# Nanobody candidates against ribonuclease VapC

Target, bacterial ribonuclease VapC: MPSTPTEALLDVNVVIASVFADHVNHAVARKFVEGLARFHTTPTIQGGFLRFATRPWKNERKEEQPPRLTMAAALARLREFTSVSGHAFLPDDAPFTNLGLRSMQGHRQWTDAYLLHLARAHGLALVSLESRMSNLDDAAKPVLFVVA

Starting nanobody, numbered sequentially from its first residue: QVQLVESGGGSVQAGGSLRLSCAASGNTSSIKQMGWFRQAPGKEREGVAALRTSDGNTYYADSVKGRFTVSLDNAKNTVYLQMNSLKPEDTALYYCAANAGGSGALGFFRGFVDYWGQGTQVTVSA

Folding the sequences together gives this model.
């Protein structure tokens, strides 16, 4: 049974859920991150948050919505999140050319595979809301922890 | 969304008292915790006092226990900070803060906050 980590790299979906109080997974994501002694964001994750926050989106009724935030507001929200006690910056220091990946098929899988590799290289768990990226992980020594 | 507006800051001599107010508007029923942070020049922002809205449980930083009291007026959606026996060390910009989730005062004081006010200055002269 994998143990709950005390230190982790956060996938972008966890950051998003933790920051936006009206996110469907806000309560579970926020509670999980609050339980970590240490948690990391990398420029890749921070950039993913900024893109999510500033792009148009569709609500539950499939109606087009304007961006959730301006870029200035999104940067302010990211600054507040990264100022939380226990947050530590993690550089994007693993070259993509060194990824030894299996079963990678789509453009989205590059980011997932990279984050798994980066977490492993730094001795960290990767915490995510998404279980499907487990097929990119090392089955014998996994680093992915899925928040449920 | 929630908006927070602080008032009641000002200047006072050591030993004096001030009462800060923070009016919440918008989706206030979603708020689970409210409280106060402060930031002195050159220092990190720190938690001062917090209140859980469901039961009124309160939490305080050690530096203000016995001197500061946080309270909530549900009818006005307003949280107060009564500051007594003020010291020069209490001089800071005071921020109202709230969250829609979280597990308690420890998370709140770490900075797991969903909504911030703009801040109100408190200055305590010797």
């Amino acid at each position: 049974m994998p143990s709950t980590p005390t230190e982790a790299l956060l996938d972008v979906n966890v950051v998003i859920a933790s920051v936006f109080a009206d996110h469907v997974n806000h309560a579970v994501a926020r509670k999980f991150v609050e339980g970590l002694a240490r948690f990391h964001t990398t420029p890749t994750i921070q950039g993913g948050f900024l893109r999510f926050a500033t792009r148009p989106w569709k609500n539950e009724r499939k109606e087009e919505q304007p961006p959730r935030l301006t870029m200035a507001a999104a940067l302010a929200r990211l600054r507040e999140f990264t100022s939380v006690s226990g947050h530590a910056f993690l550089p994007d220091d693993a070259p993509f050319t060194n990824l030894g990946l299996r079963s990678m098929q789509g453009h989205r899988q590059w980011t997932d595979a990279y984050l798994l590799h980066l977490a492993r290289a730094h001795g960290l768990a990767l915490v995510s809301l998404e279980s499907r990226m487990s097929n990119l992980d090392d089955a014998a020594k996994p680093v992915l922890f899925v928040v449920a | 969304q929630v908006q927070l507006v602080e008032s009641g800051g000002g200047s006072v001599q050591a030993g004096g008292s001030l009462r800060l107010s923070c009016a919440a508007s918008g989706n206030t029923s979603s708020i689970k915790q409210m409280g106060w942070f402060r930031q002195a020049p050159g220092k990190e922002r720190e938690g001062v006092a917090a209140l859980r809205t469901s039961d009124g449980n309160t939490y305080y930083a050690d530096s203000v226990k016995g001197r500061f009291t946080v309270s909530l007026d549900n009818a006005k959606n307003t949280v107060y900070l009564q500051m007594n026996s003020l010291k020069p060390e209490d001089t800071a910009l005071y921020y109202c803060a709230a969250n829609a989730g979280g597990s308690g005062a420890l998370g709140f004081f770490r900075g797991f906050v969903d909504y911030w006010g703009q801040g109100t200055q408190v200055t305590v002269s010797a």

Every structure and binding outcome described here was computed from predicted interfaces; none has been measured.

## The back half of CDR3

The first candidate carried F112→Y. In the starting design, which was the first running best, F112 sat near the end of CDR3 with its ring against the target's R30, V33, E34, F39 and V84, a mostly greasy patch edged by two charged residues. Predicted affinity was far lower with tyrosine, so phenylalanine stayed. The modelled Y112 still lay against R30, E34, F39 and V84 but no longer touched V33. Nearby, the binder's R110 lost its side-chain hydrogen bonds to the backbones of L36 and S85, along with a backbone-to-backbone bond to S85. The likely reason is that tyrosine's added hydroxyl, both polar and bulky, fits this patch poorly.

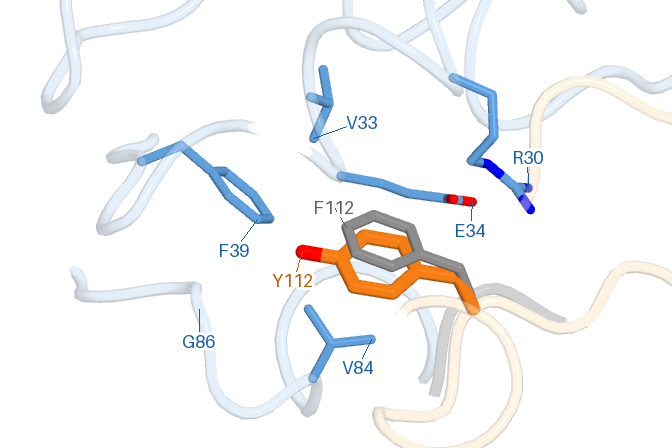
Close-up of F112→Y, with the old side chain in gray, the new one in orange and the target's R30, V33, E34, F39, V84 and G86 in blue. Only one of the repeated predictions is pictured each time, with dashes for its possible hydrogen bonds; the discussion ignores those that don't recur across predictions.

The next candidate tested D114→A, two positions further along the loop. D114 had made a salt bridge with the target's R30 and rested against A21. Here too predicted affinity was far lower, and the mutation was dropped. The model could not place A114 reliably, so its new contacts are unknown. Alanine has no charge to offer R30, and losing that attraction probably accounts for much of the drop.

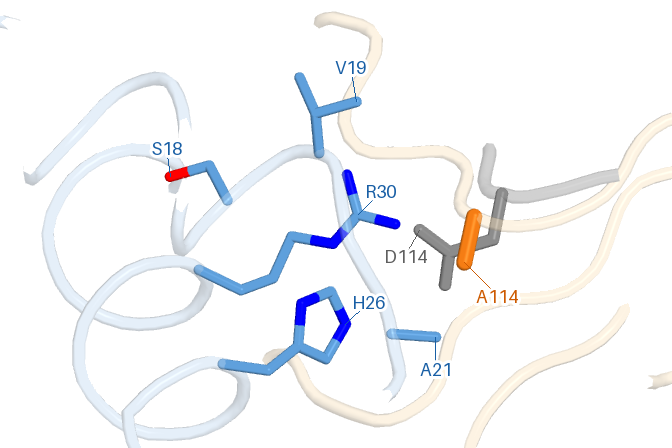
Close-up of D114→A, with the target's S18, V19, A21, H26 and R30.

Between those two sites lies G111, which became alanine in the third candidate, G111→A. The glycine made only slight contact with the target's V84. Adding a single methyl group left predicted affinity far lower than that of the running best, which therefore kept its glycine. No dependable position came out for A111. The old contact was too small to explain so large a change; perhaps the loop has little room, or little freedom to adjust, at this point.

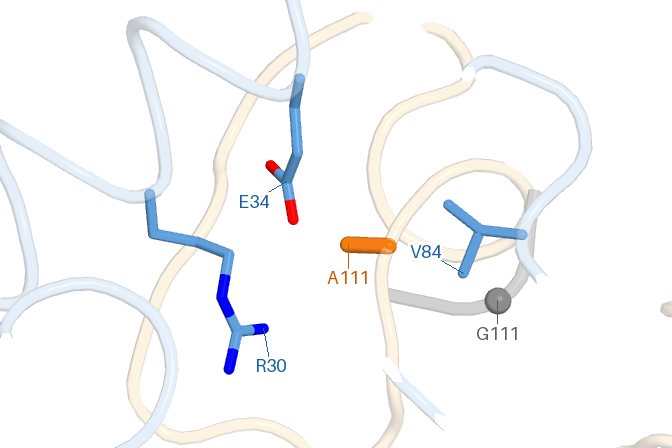
Close-up of G111→A, with the target's R30, E34 and V84.

R110→M came next. R110 was the most richly bonded residue in the loop: its side chain hydrogen-bonded to the backbones of the target's E34, L36 and S85, while its own backbone bonded to that of S85 and the residue also lay against S85. With methionine, predicted affinity was far lower, and R110 was retained. M110 could not be positioned with any certainty. Methionine is long and flexible but uncharged, and it cannot supply arginine's hydrogen bonds, which is probably what the site missed.

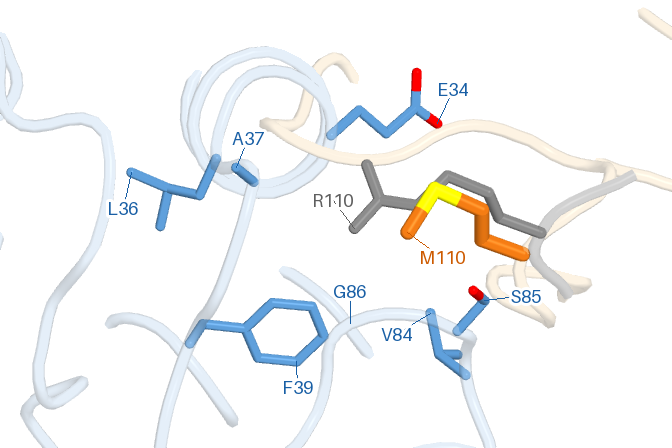
Close-up of R110→M, the variant laid onto the earlier design's pose, with the target's E34, L36, A37, F39, V84, S85 and G86.

The fifth candidate returned to position 112 with F112→H. The phenylalanine being replaced was the one in contact with the target's R30, V33, E34, F39 and V84. Histidine brought no gain: predicted affinity was far lower, and the running best did not change. The model offered no trustworthy placement for H112. Histidine is aromatic, but its ring is smaller and more polar than phenylalanine's, so it would be expected to fill a greasy patch less well.

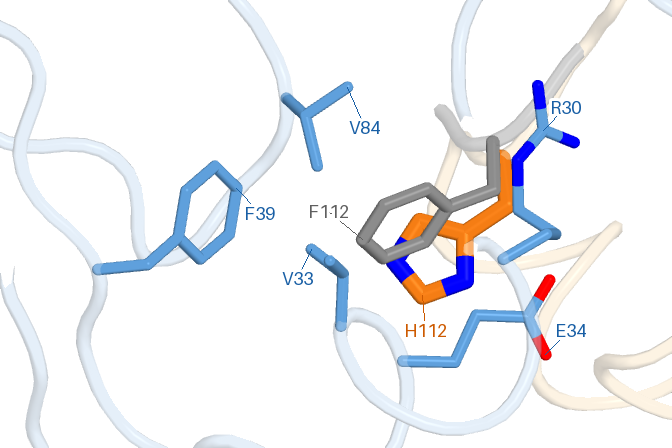
Close-up of F112→H, the variant laid onto the earlier design's pose, with the target's R30, V33, E34, F39 and V84.

At the neighbouring position, the following candidate carried G111→E, exchanging the smallest residue for a long, negatively charged one. As before, G111 had only a slight contact with the target's V84. Predicted affinity came out far lower, and glycine remained. Where E111 would sit is unclear from the model. Both its size and its charge may have been unwelcome, and since alanine had also failed to improve on glycine, bulk alone could be enough to cause trouble.

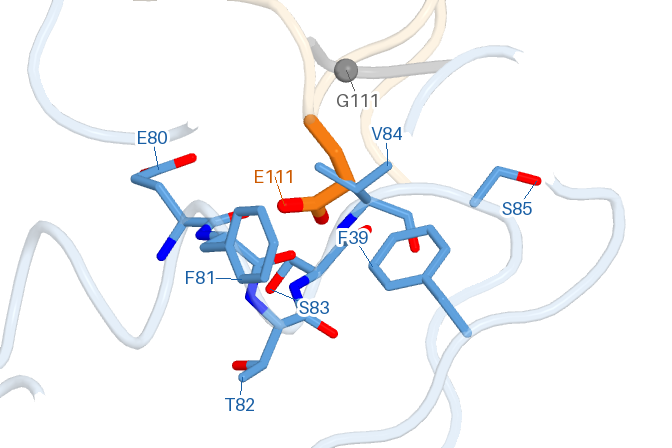
Close-up of G111→E, the variant laid onto the earlier design's pose, with the target's F39, E80, F81, T82, S83, V84 and S85.

F112→G then took away the whole side chain that had been lying against the target's R30, V33, E34, F39 and V84. Without it, predicted affinity was far lower, and the running best kept F112. G112 had no reliably modelled position. Glycine has no side chain with which to cover the patch, and it also makes a loop more flexible; the missing ring is the simpler explanation.

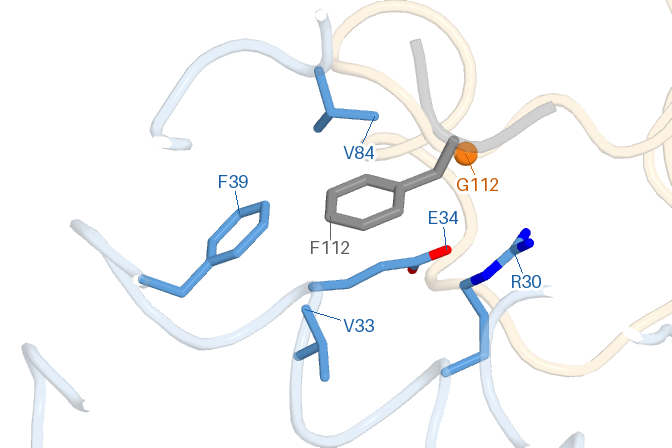
Close-up of F112→G, the variant laid onto the earlier design's pose, with the target's R30, V33, E34, F39 and V84.

Position 114 was tried again with D114→Y, which put a large aromatic residue where the aspartate had paired with the target's R30 and touched A21. This candidate also had far lower predicted affinity, so D114 stayed in place. The model did not settle on a position for Y114. Tyrosine is neutral, like the alanine tried earlier, and neither can form the salt bridge with R30. That shared loss probably matters, though tyrosine's bulk may add to the problem.

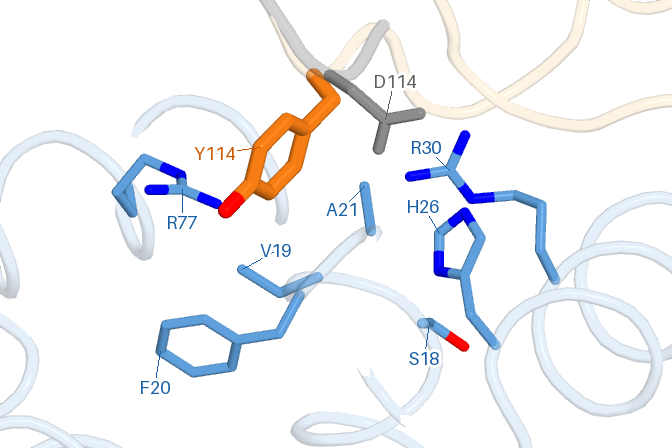
Close-up of D114→Y, the variant laid onto the earlier design's pose, with the target's S18, V19, F20, A21, H26, R30 and R77.

With F112→D, a short acidic side chain replaced the ring that had contacted the target's R30, V33, E34, F39 and V84. The patch holds one positive residue, R30, and one negative, E34, so an acid might have been drawn to one or pushed away by the other. Predicted affinity was far lower, and the mutation was not kept. D112 could not be placed with confidence. Burying a charge beside V33, F39 and V84 is likely to be costly, whatever R30 might offer in return.

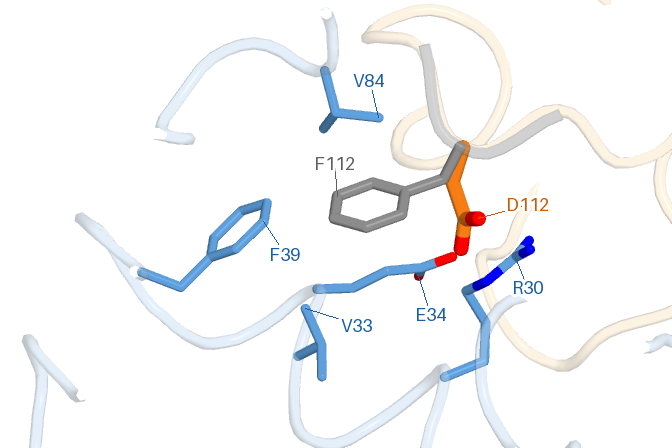
Close-up of F112→D, the variant laid onto the earlier design's pose, with the target's R30, V33, E34, F39 and V84.

## Paired sites across CDR3

The next candidate combined two mutations, F112→W/Y115→R. F112 held its usual contacts with the target's R30, V33, E34, F39 and V84, while Y115 just reached A21. Together the changes gave far lower predicted affinity, and both were discarded. Neither W112 nor R115 had a dependable modelled position. Tryptophan is greasy but larger than phenylalanine, and arginine adds a positive charge in the region of the target's R30. Either could have done the harm, and this pairing cannot separate them.

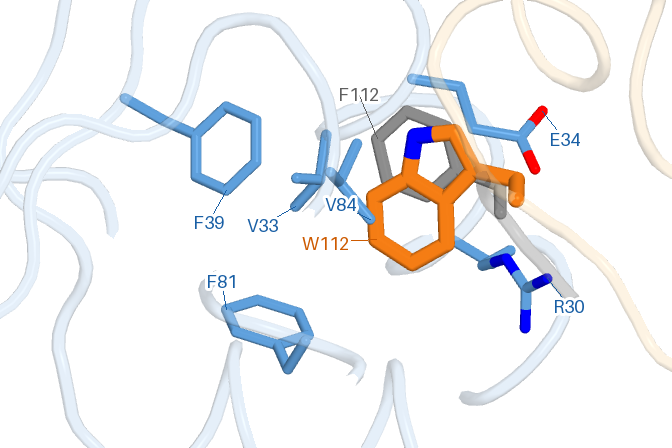
Close-up of F112→W, with the target's R30, V33, E34, F39, F81 and V84.

A second pair, G102→H/F112→E, joined the front of CDR3 to its back. G102 lightly touched the target's R30 and E34, and F112 covered the patch formed by those two residues with V33, F39 and V84. Again predicted affinity was far lower, and the running best was unchanged. Both new residues lacked a trustworthy placement. Glutamate would bring a negative charge close to E34 and to greasy neighbours, a plausible source of trouble, but the histidine may have contributed as well.

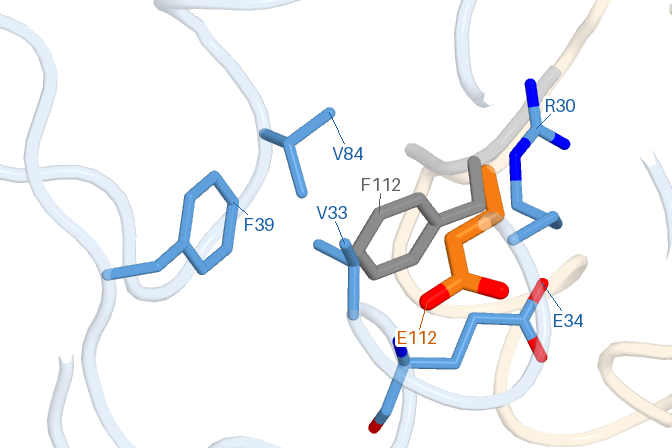
Close-up of F112→E, the variant laid onto the earlier design's pose, with the target's R30, V33, E34, F39 and V84.

## CDR1 and the front half of CDR3

Q33→Y/G104→D paired a CDR1 position with one in CDR3. In the running best, neither Q33 nor G104 had a steady contact with the target. Predicted affinity was higher for this candidate, so both mutations were carried forward. Y33 still made no steady contact. D104 came near the target's E34, an unfavorable meeting of two negative charges, while the backbone of the binder's G101 gained a hydrogen bond to R30. That bond may have helped, but the contacts do not fully explain the gain or show which mutation produced it.

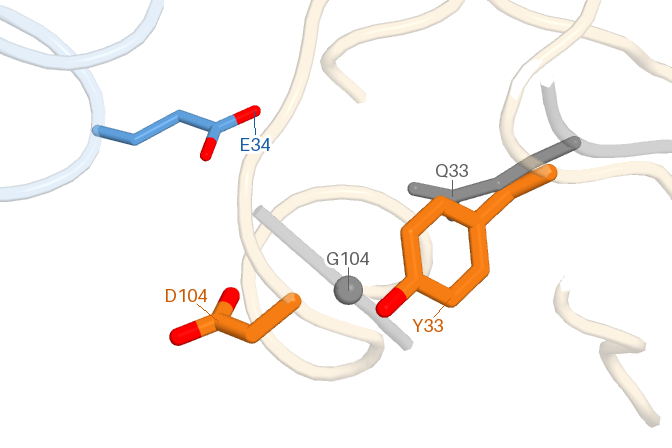
Close-up of G104→D/Q33→Y, with the target's E34.

The next candidate built on that design with G101→S. G101 had been using its backbone to hydrogen-bond to the target's H26 and R30. Predicted affinity rose again, to a higher level than the running best, and S101 was kept. The serine side chain now hydrogen-bonded to H26, the backbone bond to R30 remained, and the residue also lay against R30. D104 no longer sat close to E34. A small polar side chain probably suits this spot because it can add a hydrogen bond without much bulk.

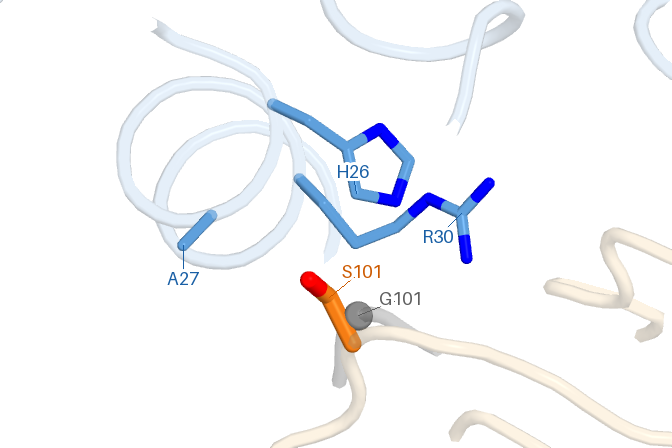
Close-up of G101→S, with the target's H26, A27 and R30.

S101→G/G102→S followed, in effect moving the serine one position along the loop. S101 had the contacts with H26 and R30 just described, and G102 only brushed the target's E34. Predicted affinity was lower, though the drop was smaller than those seen at positions 110 to 114, and the running best kept S101 and G102. S102 did gain a hydrogen bond to E34, but G101 was left with only faint contacts to H26, R30 and E34, and D104 was again near E34. One new bond may not have made up for those lost at 101, although the two mutations cannot be judged separately.

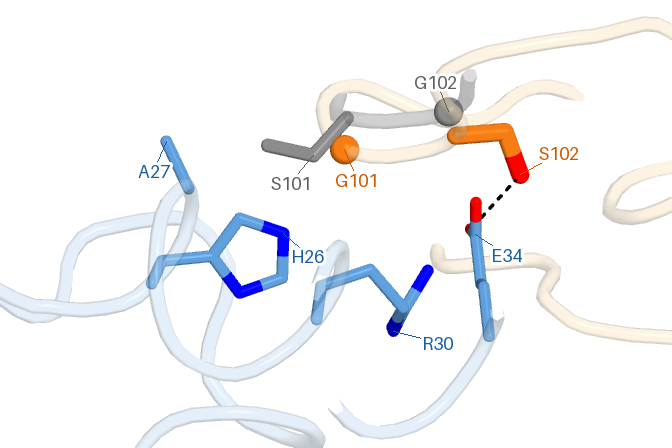
Close-up of S101→G/G102→S, with the target's H26, A27, R30 and E34.

F108→W exchanged one large aromatic residue for a larger one in the middle of CDR3, where F108 had no steady contact with the target. Predicted affinity was higher, and W108 joined the running best. The tryptophan itself still made no steady contact. Elsewhere, backbone hydrogen bonds appeared from G102 to K31 and from D104 to E34, with D104's charge once more near E34's. In exchange, S101 lost its backbone bond and its packing to R30, and S103 lost a backbone bond to E34. The gain may come from a changed loop shape, but this mixed set of contacts does not prove it.

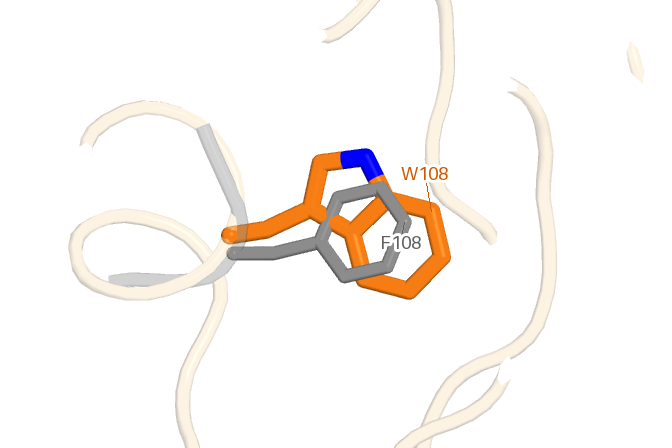
Close-up of F108→W, where no target residue is close enough to be drawn.

G102→A then added one methyl group at the glycine whose backbone was now bonded to the backbone of the target's K31. Predicted affinity was far lower, and glycine was kept. A102 had no steady contact with the target, and D104 also lost its backbone bond to E34, although S101 regained its packing against R30. Even a methyl group may be too much here if it keeps the loop from coming close to K31.

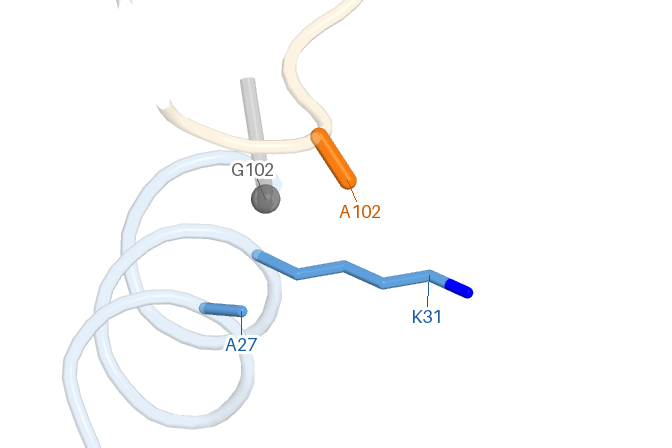
Close-up of G102→A, with the target's A27 and K31.

The overall best was therefore the design carrying Q33→Y, G104→D, G101→S and F108→W, with predicted affinity far higher than that of the starting nanobody: QVQLVESGGGSVQAGGSLRLSCAASGNTSSIKYMGWFRQAPGKEREGVAALRTSDGNTYYADSVKGRFTVSLDNAKNTVYLQMNSLKPEDTALYYCAANASGSDALGWFRGFVDYWGQGTQVTVSA

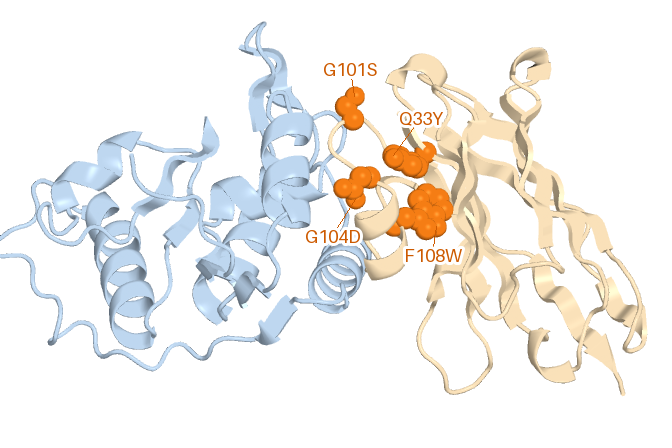
The whole final complex, with the target in pale blue, the binder in pale orange and the side chains that differ from the start as orange spheres.

## What this target wants from a binder

The predictions favor a CDR3 whose back half is left largely alone. Position 112 wants phenylalanine, a greasy ring against the target's R30, V33, E34, F39 and V84. Tyrosine, histidine, glycine and aspartate each did far worse there; tryptophan and glutamate did too, but only alongside a second mutation. Position 110 wants arginine, whose side chain can hydrogen-bond to the backbones of E34, L36 and S85. Position 114 wants a negative charge to pair with R30, which neither alanine nor tyrosine supplies. Position 111 wants glycine, since both alanine and glutamate were predicted to be much worse.

In the front half, glycine is favored at 102. Alanine was clearly unfavorable there, while serine and histidine were tested only in pairs. Serine at 101 was predicted to help when introduced, although its contacts with R30 did not persist in the final model. Tryptophan at 108 was also favored, despite having no steady contact of its own. Y33 and D104 arrived together, so their shares of the gain are unknown, and D104's closeness to E34 is no reason to add more negative charge there.

S103, which hydrogen-bonds to E34, and W116, which bonds to E80 and lies against it, also support the final modelled interface. Neither was varied, so keeping them is a cautious choice rather than a tested one. Overall, the predictions warn against bulk at the two glycines, loss of charge at 110 or 114, and polar or missing side chains at 112.